# Reading a Binder Interface on Peptidase M52

## The target and its site

The target is a protein of the Peptidase M52 family, whose members are known for trimming hydrogenase enzymes during their maturation. The sequence here may be one domain of it.

Target sequence: MTADSRAASVPQGSAAPGDDERPGGVLVAGVGNLFLHDDGFGPEVARHLAENPQPLAPGVRVVDYGIRGMHLAYDLLAGVDTLVLVDTVPADGTSAPGSIRVLRVSAADLDGRAMLDPHGMDPAAVLGRLRSMGGSLPATYVVGCVPADLSEGIGLSAPVAAAVPKAAAAVGSLLGRHSSTPRPFSTSK

The binder is a minibinder of 89 residues, built from helices.

Starting binder sequence: SKEYKEDIEEKIQDQFIDLLEEMSEGPNPERSTKRLERFVRVAAKYFPDKKDLKDFFKTALRRLEKAGKDGEVVEKVKKEFRKILEEAE

Predicted structure:
Amino acid sequence: MTADSRAASVPQGSAAPGDDERPGGVLVAGVGNLFLHDDGFGPEVARHLAENPQPLAPGVRVVDYGIRGMHLAYDLLAGVDTLVLVDTVPADGTSAPGSIRVLRVSAADLDGRAMLDPHGMDPAAVLGRLRSMGGSLPATYVVGCVPADLSEGIGLSAPVAAAVPKAAAAVGSLLGRHSSTPRPFSTSK
Amino acid sequence: SKEYKEDIEEKIQDQFIDLLEEMSEGPNPERSTKRLERFVRVAAKYFPDKKDLKDFFKTALRRLEKAGKDGEVVEKVKKEFRKILEEAE
Repeated sequence: MTADSRAASVPQGSAAPGDDERPGGVLVAGVGNLFLHDDGFGPEVARHLAENPQPLAPGVRVVDYGIRGMHLAYDLLAGVDTLVLVDTVPADGTSAPGSIRVLRVSAADLDGRAMLDPHGMDPAAVLGRLRSMGGSLPATYVVGCVPADLSEGIGLSAPVAAAVPKAAAAVGSLLGRHSSTPRPFSTSK
Repeated sequence: SKEYKEDIEEKIQDQFIDLLEEMSEGPNPERSTKRLERFVRVAAKYFPDKKDLKDFFKTALRRLEKAGKDGEVVEKVKKEFRKILEEAE
């Protein structure tokens, strides 16, 4: 139920190219430490989407942030309507390694974490940092994979590697559900 | 294969750049030290060729020194880099 914030006022026609504020948008952020085996999942999904962009609408940004929490925070501060964090997530007791979970981040998830871990990449730390910087909070989702191996090393375990294209498809499905599909026009008269 | 070797080298280089940026922006020196120590161990283990590893670490040490950071964290990391360079000979 968000009203369009654009005023009906008459704009001046003399702005230089690039002076228009960029509208918000969708940022798909792959996060994690590729030196901890399956914690490289987010970056690998971001790479996969960059190489196979077909699931995504035009204009969706996909960025591999790795462990660069401040770069992500600055990009969010510039204005983002929807954030999709691609990351590992803990098992919830019934989930096998390689399972994909799609989660919406709620306001309750933000309590206290930004103050405890200013360089953390979990959703609460990221959004808490953004809020402390005075930024607008985007609608935030996690597309996460249950890891099998978080020990030191490079490379995804077999079940997590197999989940990479599945996570890429899940990102596409998530973003398709949040954009209106035009109703078919009637073709009979 | 050649594509796998180049992919691993690129990931190691990118991770080092990320760590330099974290160090310049981060107020948490203990985390930065742990991440750099892990970086040194993992890079040394996974770098495809020992001659390339030596060249990489020489360049990395020079970049770390050029970054102008002083202090205990930087000296620990320089010590770890030199140790690996000696072991990789």

The site on the target mixes greasy and charged surface. Leu34, Phe35, Leu36, Ile67, Met70 and Ile154 offer hydrophobic contacts. Around them sit the acidic residues Glu44 and Glu152 and the basic residues Arg47 and Arg68. Helices 1 and 2 of the binder lie across this surface.

Both the structures and the outcomes below are computed from predicted interfaces; nothing has been measured in the laboratory. Each variant is compared with the current lead, which at first is the starting design.

## Phe35 and the neighbouring helix 1 edge

What happens when D14E and F39A are made together? Binder Asp14, on helix 1, has no steady contact with the target. Binder Phe39, on helix 2, packs against target Phe35.

Result: The variant comes out behind in the prediction, so the starting design remains the current lead. Ala39 still reaches target Phe35, but the binder shifts, and Lys11 loses its salt bridge with target Glu44. A likely reason is that alanine's small side chain covers less of the greasy surface than phenylalanine does.

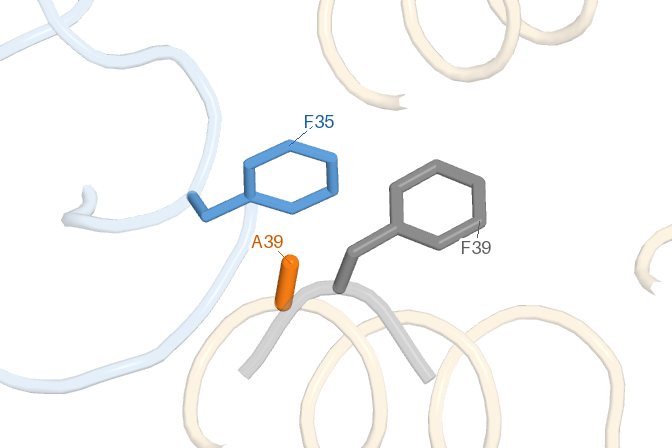
Close-up of F39A with target Phe35; the old side chain is gray, the new one orange and the target residue blue. These views use one predicted model apiece and draw its polar contacts as dashes; the description keeps to bonds found in a majority of the models.

Can larger aromatic rings serve at two positions at once? This variant combines E25Y on helix 1 with F39W on helix 2. Glu25 rests on target Met70, and Phe39 again covers target Phe35.

Result: This one also comes out behind, and the lead is unchanged. Neither new ring settles into a steady contact. The binder shifts, and salt bridges from Lys11 to target Glu44 and from Asp18 to target Arg68 disappear. Tryptophan's extra bulk at position 39 may be hard to accommodate, though the pair doesn't show which replacement is responsible.

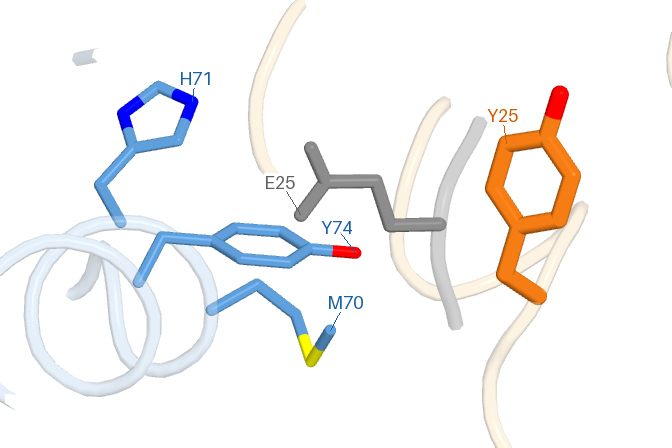
Close-up of E25Y with target Met70, His71 and Tyr74.

Now D14E returns to the starting design, this time with P27E. Does a new acidic residue in the loop between the helices matter? Asp14 has no steady contact, and Pro27 only just reaches target His119.

Result: The variant comes out ahead in the prediction and becomes the current lead, carrying Glu14 and Glu27. Neither new side chain holds a steady contact of its own. The gains appear at binder Glu22, which now packs on target Arg68 and hydrogen-bonds to the backbone of target Gly69 and Met70. Those contacts may account for the improvement, but how the replacements bring them about is not clear, and the two can't be separated.

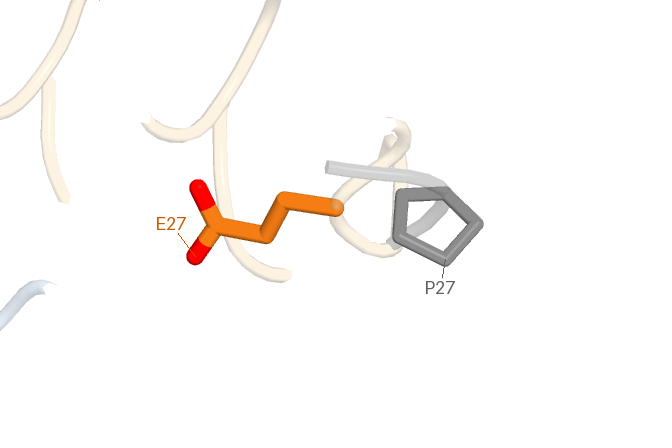
Close-up of P27E, with the old binder laid onto the new pose; no target residue is close enough to be drawn.

## Lys11 and the Leu34 to Glu44 corner

How much depends on long, positively charged side chains? K11A and R35M remove two of them. Lys11 packs on target Leu34 and pairs with target Glu44, although it also lies near the like-charged Arg47. Arg35 packs on target Ile67 and hydrogen-bonds to its backbone.

Result: The variant comes out behind, and the lead stays. Ala11 has only a marginal contact with Leu34, and Met35 only a marginal one with Ile67. The loss of both positive charges, and of the polar contacts they make, is a plausible cause.

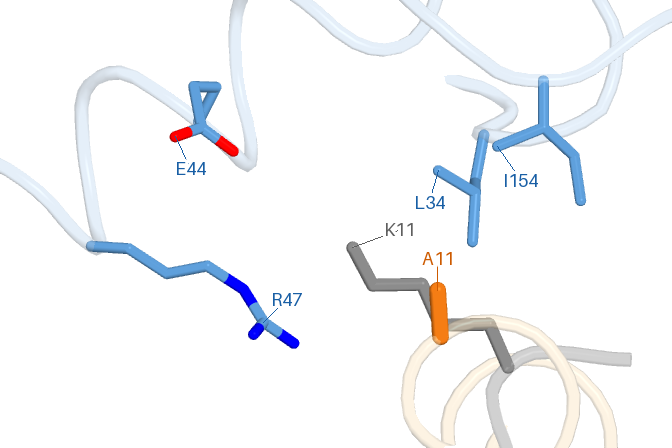
Close-up of K11A with target Leu34, Glu44, Arg47 and Ile154.

Would a greasy side chain at position 11 do better than a tiny one? K11L is tried with I12V. Ile12, next along helix 1, packs on target Phe35 and Ile154.

Result: Again the variant falls behind in the prediction, and the lead is kept. Leu11 packs on Leu34 and Ile154 but can't replace the salt bridge with Glu44. Val12, one carbon shorter, keeps just a slight touch on Phe35. Lost charge pairing and lost bulk both fit the result, and the pair leaves their shares unknown.

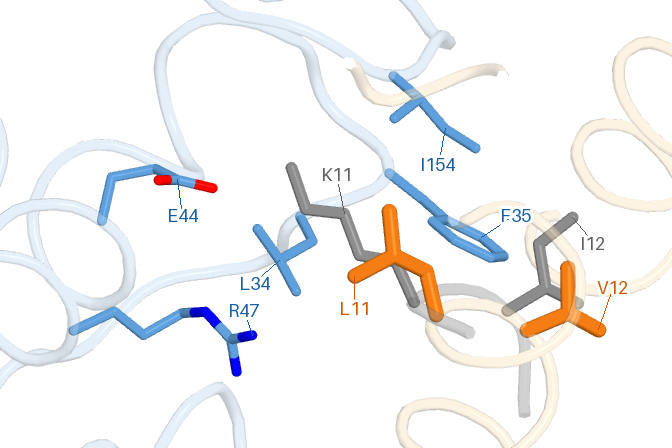
Close-up of K11L and I12V with target Leu34, Phe35, Glu44, Arg47 and Ile154.

## The strip from Ile67 to Met70

Is positive charge enough at position 35? R35K preserves the charge, while F39M swaps an aromatic ring for a flexible greasy chain. In the lead, Arg35 holds target Ile67 through packing and a backbone hydrogen bond, and Phe39 covers target Phe35.

Result: The variant comes out far behind, so the lead stands. Met39 still packs on Phe35, but Lys35 has no steady contact. The binder also shifts, and Lys11 trades target Glu44 for Asp64. It seems that charge alone doesn't make up for the contacts arginine provides.

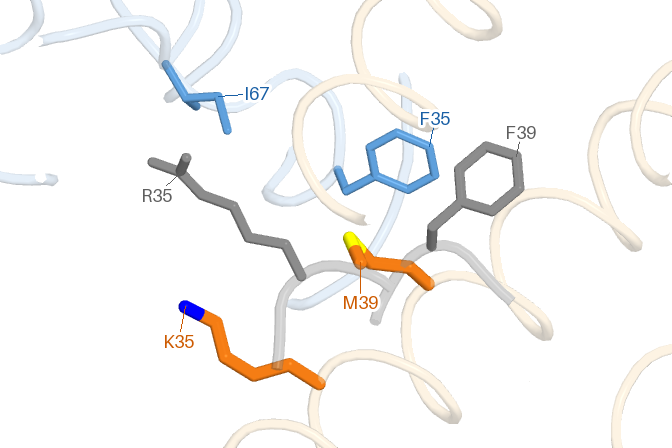
Close-up of F39M and R35K with target Phe35 and Ile67.

What does binder Glu22 contribute? E22A is combined with F39A. Glu22 packs on target Arg68 and Met70 and hydrogen-bonds to the backbone of Gly69 and Met70; Phe39 packs on target Phe35.

Result: Far behind in the prediction, this variant is set aside. Ala22 makes no steady contact, while Ala39 still touches Phe35. Alanine has neither the charge nor the hydrogen-bonding groups of glutamate, which probably matters here, though the smaller residue at 39 may add to the loss.

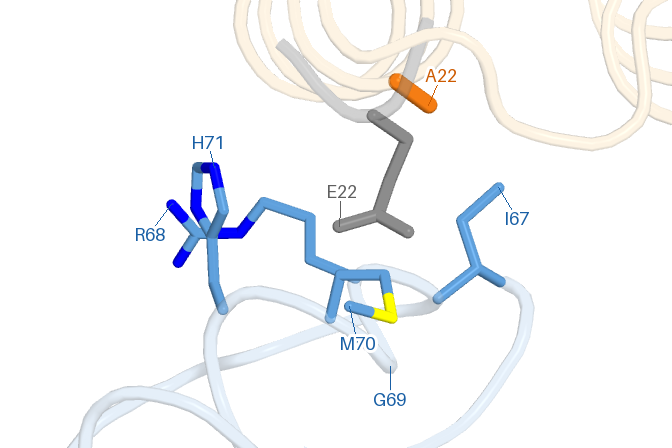
Close-up of E22A with target Ile67, Arg68, Gly69, Met70 and His71.

If the acid at position 22 is kept but shortened, does it still work? E22D is paired with Q15W. Gln15, on helix 1, hydrogen-bonds to target Asn33 and packs on Phe35.

Result: The variant comes out behind, and the lead holds. Trp15 packs on Phe35 and Ile67, yet the hydrogen bond to Asn33 is gone and Asp22 has no steady contact. The binder shifts, and Lys11 loses its salt bridge with Glu44. Tryptophan's bulk may force that movement, but aspartate's shorter reach could also contribute.

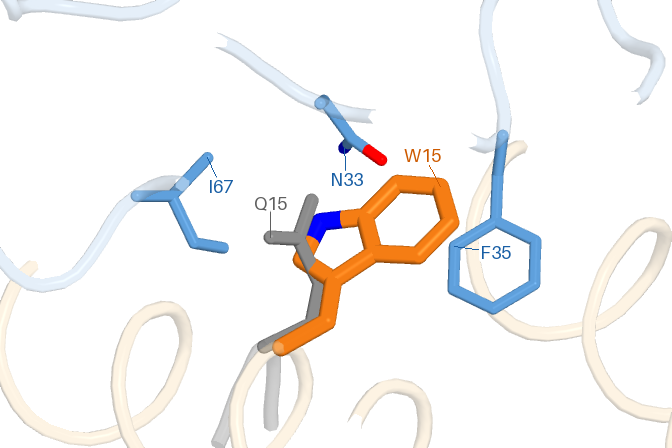
Close-up of Q15W with target Asn33, Phe35 and Ile67, with the old binder laid onto the new pose.

## Helix 2 beside Glu152

What if the charge pattern on helix 2 is rearranged? R41L removes a positive charge, and V42D adds a negative one. Arg41 forms a salt bridge with target Glu152; Val42 packs on Phe35 and Glu152.

Result: The variant comes out far behind, and the lead remains. The predicted complex is too uncertain for its new contacts to be read. Losing the partner of Glu152 while placing another acid beside it is an unfavorable charge change, which may explain the drop.

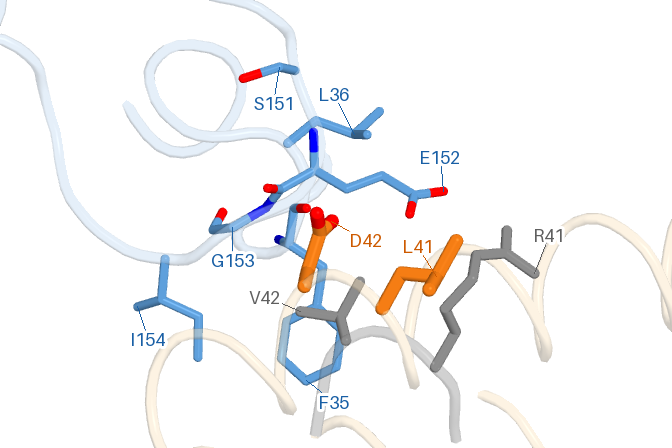
Close-up of V42D and R41L, laid onto the earlier design's pose, with target Phe35, Leu36, Ser151, Glu152, Gly153 and Ile154.

Can either arginine on this helix be given up? R35E reverses one charge, and R41H puts a smaller, more weakly basic ring in place of the other. Arg35 holds target Ile67, and Arg41 pairs with target Glu152.

Result: This variant also lands far behind, leaving the lead in place. Glu35 merely grazes Asn33, and His41 hardly reaches Glu152. Both salt-bridging and packing are weakened, a reasonable explanation for the pair as a whole but not for either replacement alone.

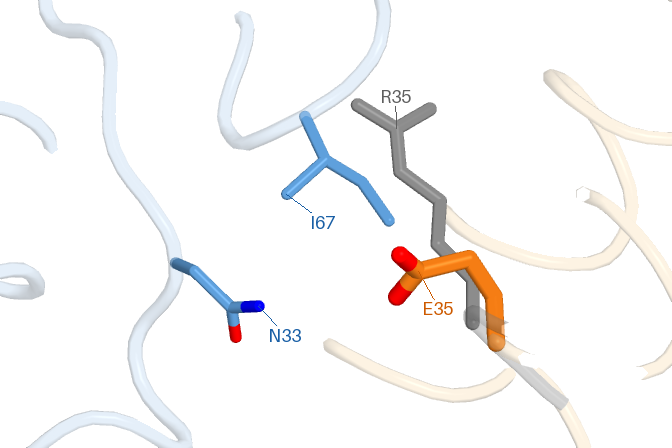
Close-up of R35E with target Asn33 and Ile67.

Does a subtle change of shape on helix 1 go well with a full charge reversal on helix 2? The replacements are L19I and R41E. Leu19 packs on target Ile67; Arg41 pairs with Glu152.

Result: The variant comes out far behind, and the lead is retained. Here too the modelled complex is not reliable enough to list new contacts. Glu41 would face the like-charged Glu152, so repulsion is a likely contributor; the effect of L19I remains unknown.

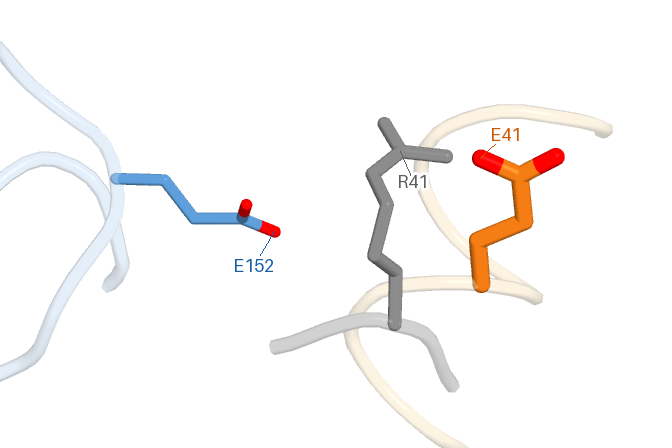
Close-up of R41E with target Glu152.

## The Met70 and Ile154 edges

What follows from E25Y when it is joined by Y46E? Glu25 packs on target Met70. Tyr46, on helix 2, packs on Ile154 and hydrogen-bonds to its backbone.

Result: The variant comes out ahead in the prediction and becomes the current lead, now with Tyr25 and Glu46. Tyr25 packs on Met70 and also Tyr74, while Glu46 keeps both kinds of contact with Ile154. Elsewhere, Asp18 gains a salt bridge with target Arg6. The broad aromatic face of tyrosine may suit Met70 and Tyr74, but the pair doesn't isolate its effect.

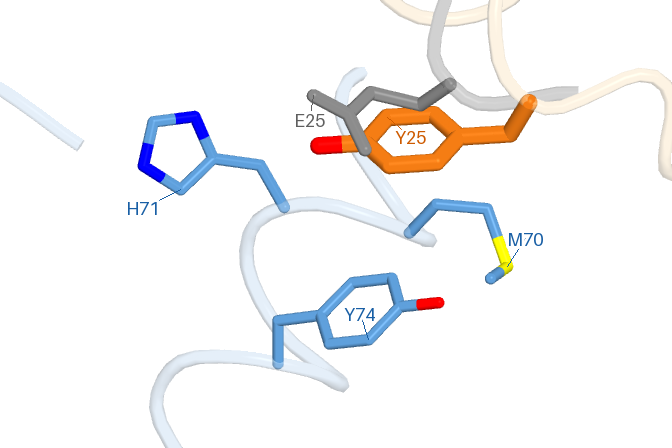
Close-up of E25Y with target Met70, His71 and Tyr74.

## From Ile154 back to Met70

Is a longer, more flexible greasy chain welcome at position 12? I12M is made with Y4L. Ile12 packs on target Phe35 and Ile154, whereas Tyr4 has no steady contact.

Result: The variant comes out far behind, and the lead is unchanged. Met12 touches the same two residues as before. Arg35 does lose its hydrogen bond to the backbone of Ile67, but the contacts don't explain why the drop is so large.

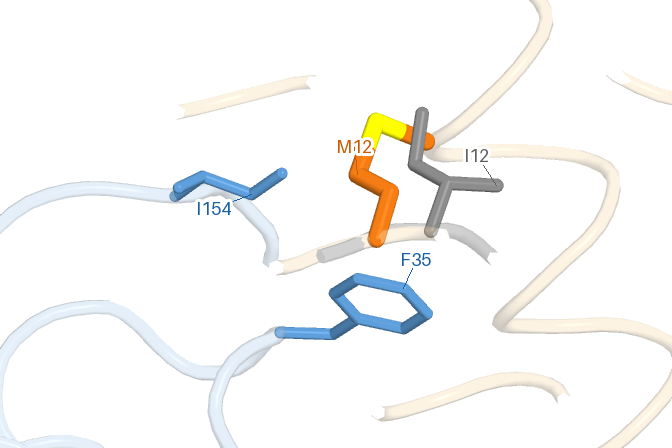
Close-up of I12M with target Phe35 and Ile154.

Are lysine and arginine interchangeable at position 45? K45R is tested with F39A. Lys45 hydrogen-bonds to the backbone of target Glu152, and Phe39 packs on Phe35.

Result: The variant is far behind in the prediction, so the lead stays. Arg45 keeps the hydrogen bond, and Ala39 still meets Phe35. Salt bridges from Asp18 to Arg6 and from Glu21 to Arg68 are lost. Alanine's smaller size could again be part of the cause, but the local contacts don't settle it.

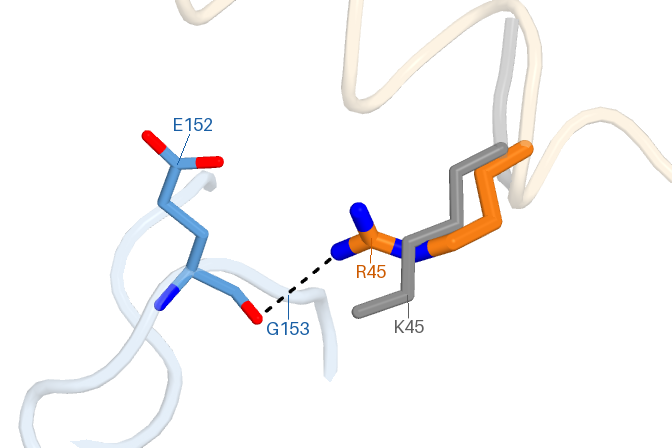
Close-up of K45R with target Glu152 and Gly153.

Would an acid serve in place of the ring at position 25? Y25D comes with L53V on helix 3. Tyr25 packs on target Met70 and Tyr74; Leu53 has no steady contact.

Result: The variant comes out behind, and the lead is kept. Asp25 still packs on Met70 but no longer on Tyr74, and Asp18 loses its salt bridge with Arg6. The small, charged side chain probably covers this greasy edge less well, though L53V is not ruled out as a contributor.

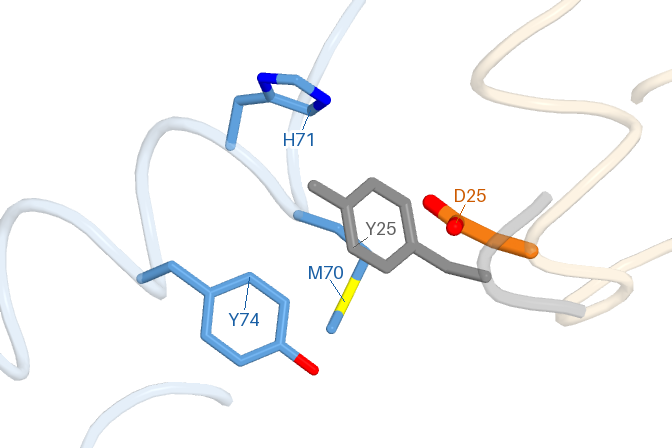
Close-up of Y25D with target Met70, His71 and Tyr74.

The overall best design is therefore the lead carrying D14E, P27E, E25Y and Y46E, and it comes out ahead of the starting design in the prediction.

Final binder sequence: SKEYKEDIEEKIQEQFIDLLEEMSYGENPERSTKRLERFVRVAAKEFPDKKDLKDFFKTALRRLEKAGKDGEVVEKVKKEFRKILEEAE

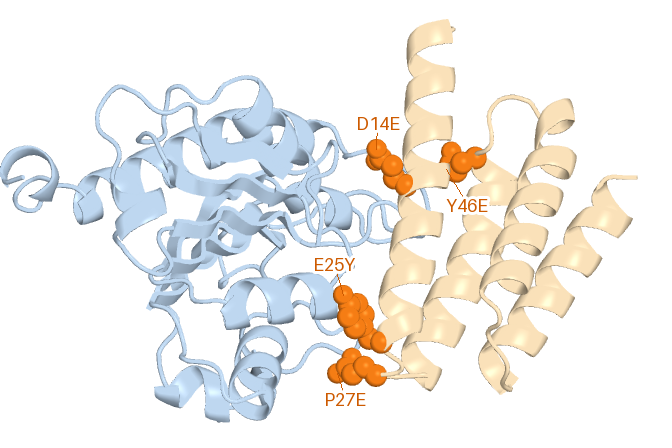
The whole final complex, with the target pale blue, the binder pale orange and the side chains that differ from the start shown as orange spheres.

## What this target wants from a binder

The predictions favor a greasy center framed by well-placed charges. At binder position 39, phenylalanine against target Phe35 is the safest choice: every variant with alanine, methionine or tryptophan there falls behind, though always alongside another replacement. Position 12 favors isoleucine over valine or methionine, with the same doubt.

On helix 2, the predictions favor arginine at 35, to hold Ile67, and at 41, to pair with Glu152. Avoid acids at either position; lysine at 35 and histidine at 41 also appear in losing pairs. An acid at 42 is a poor bet as well, though it was tried only beside a change at 41.

On helix 1, lysine at 11 suits Glu44, and neither alanine nor leucine replaces that charge. Glutamate at 22 suits the strip from Arg68 to Met70, where alanine and the shorter aspartate both lose contact. Glutamine at 15 is favored over bulky tryptophan, again from a paired test.

Toward the edge, tyrosine at 25 can cover Met70 and Tyr74, but its setting matters: it appears in one losing pair and one winning pair. Glutamate at 46 keeps the contacts with Ile154. Glutamate at 14 and 27 belongs to the best design too, where the model places them near Arg47 and Arg129 respectively, but their separate contributions remain unknown.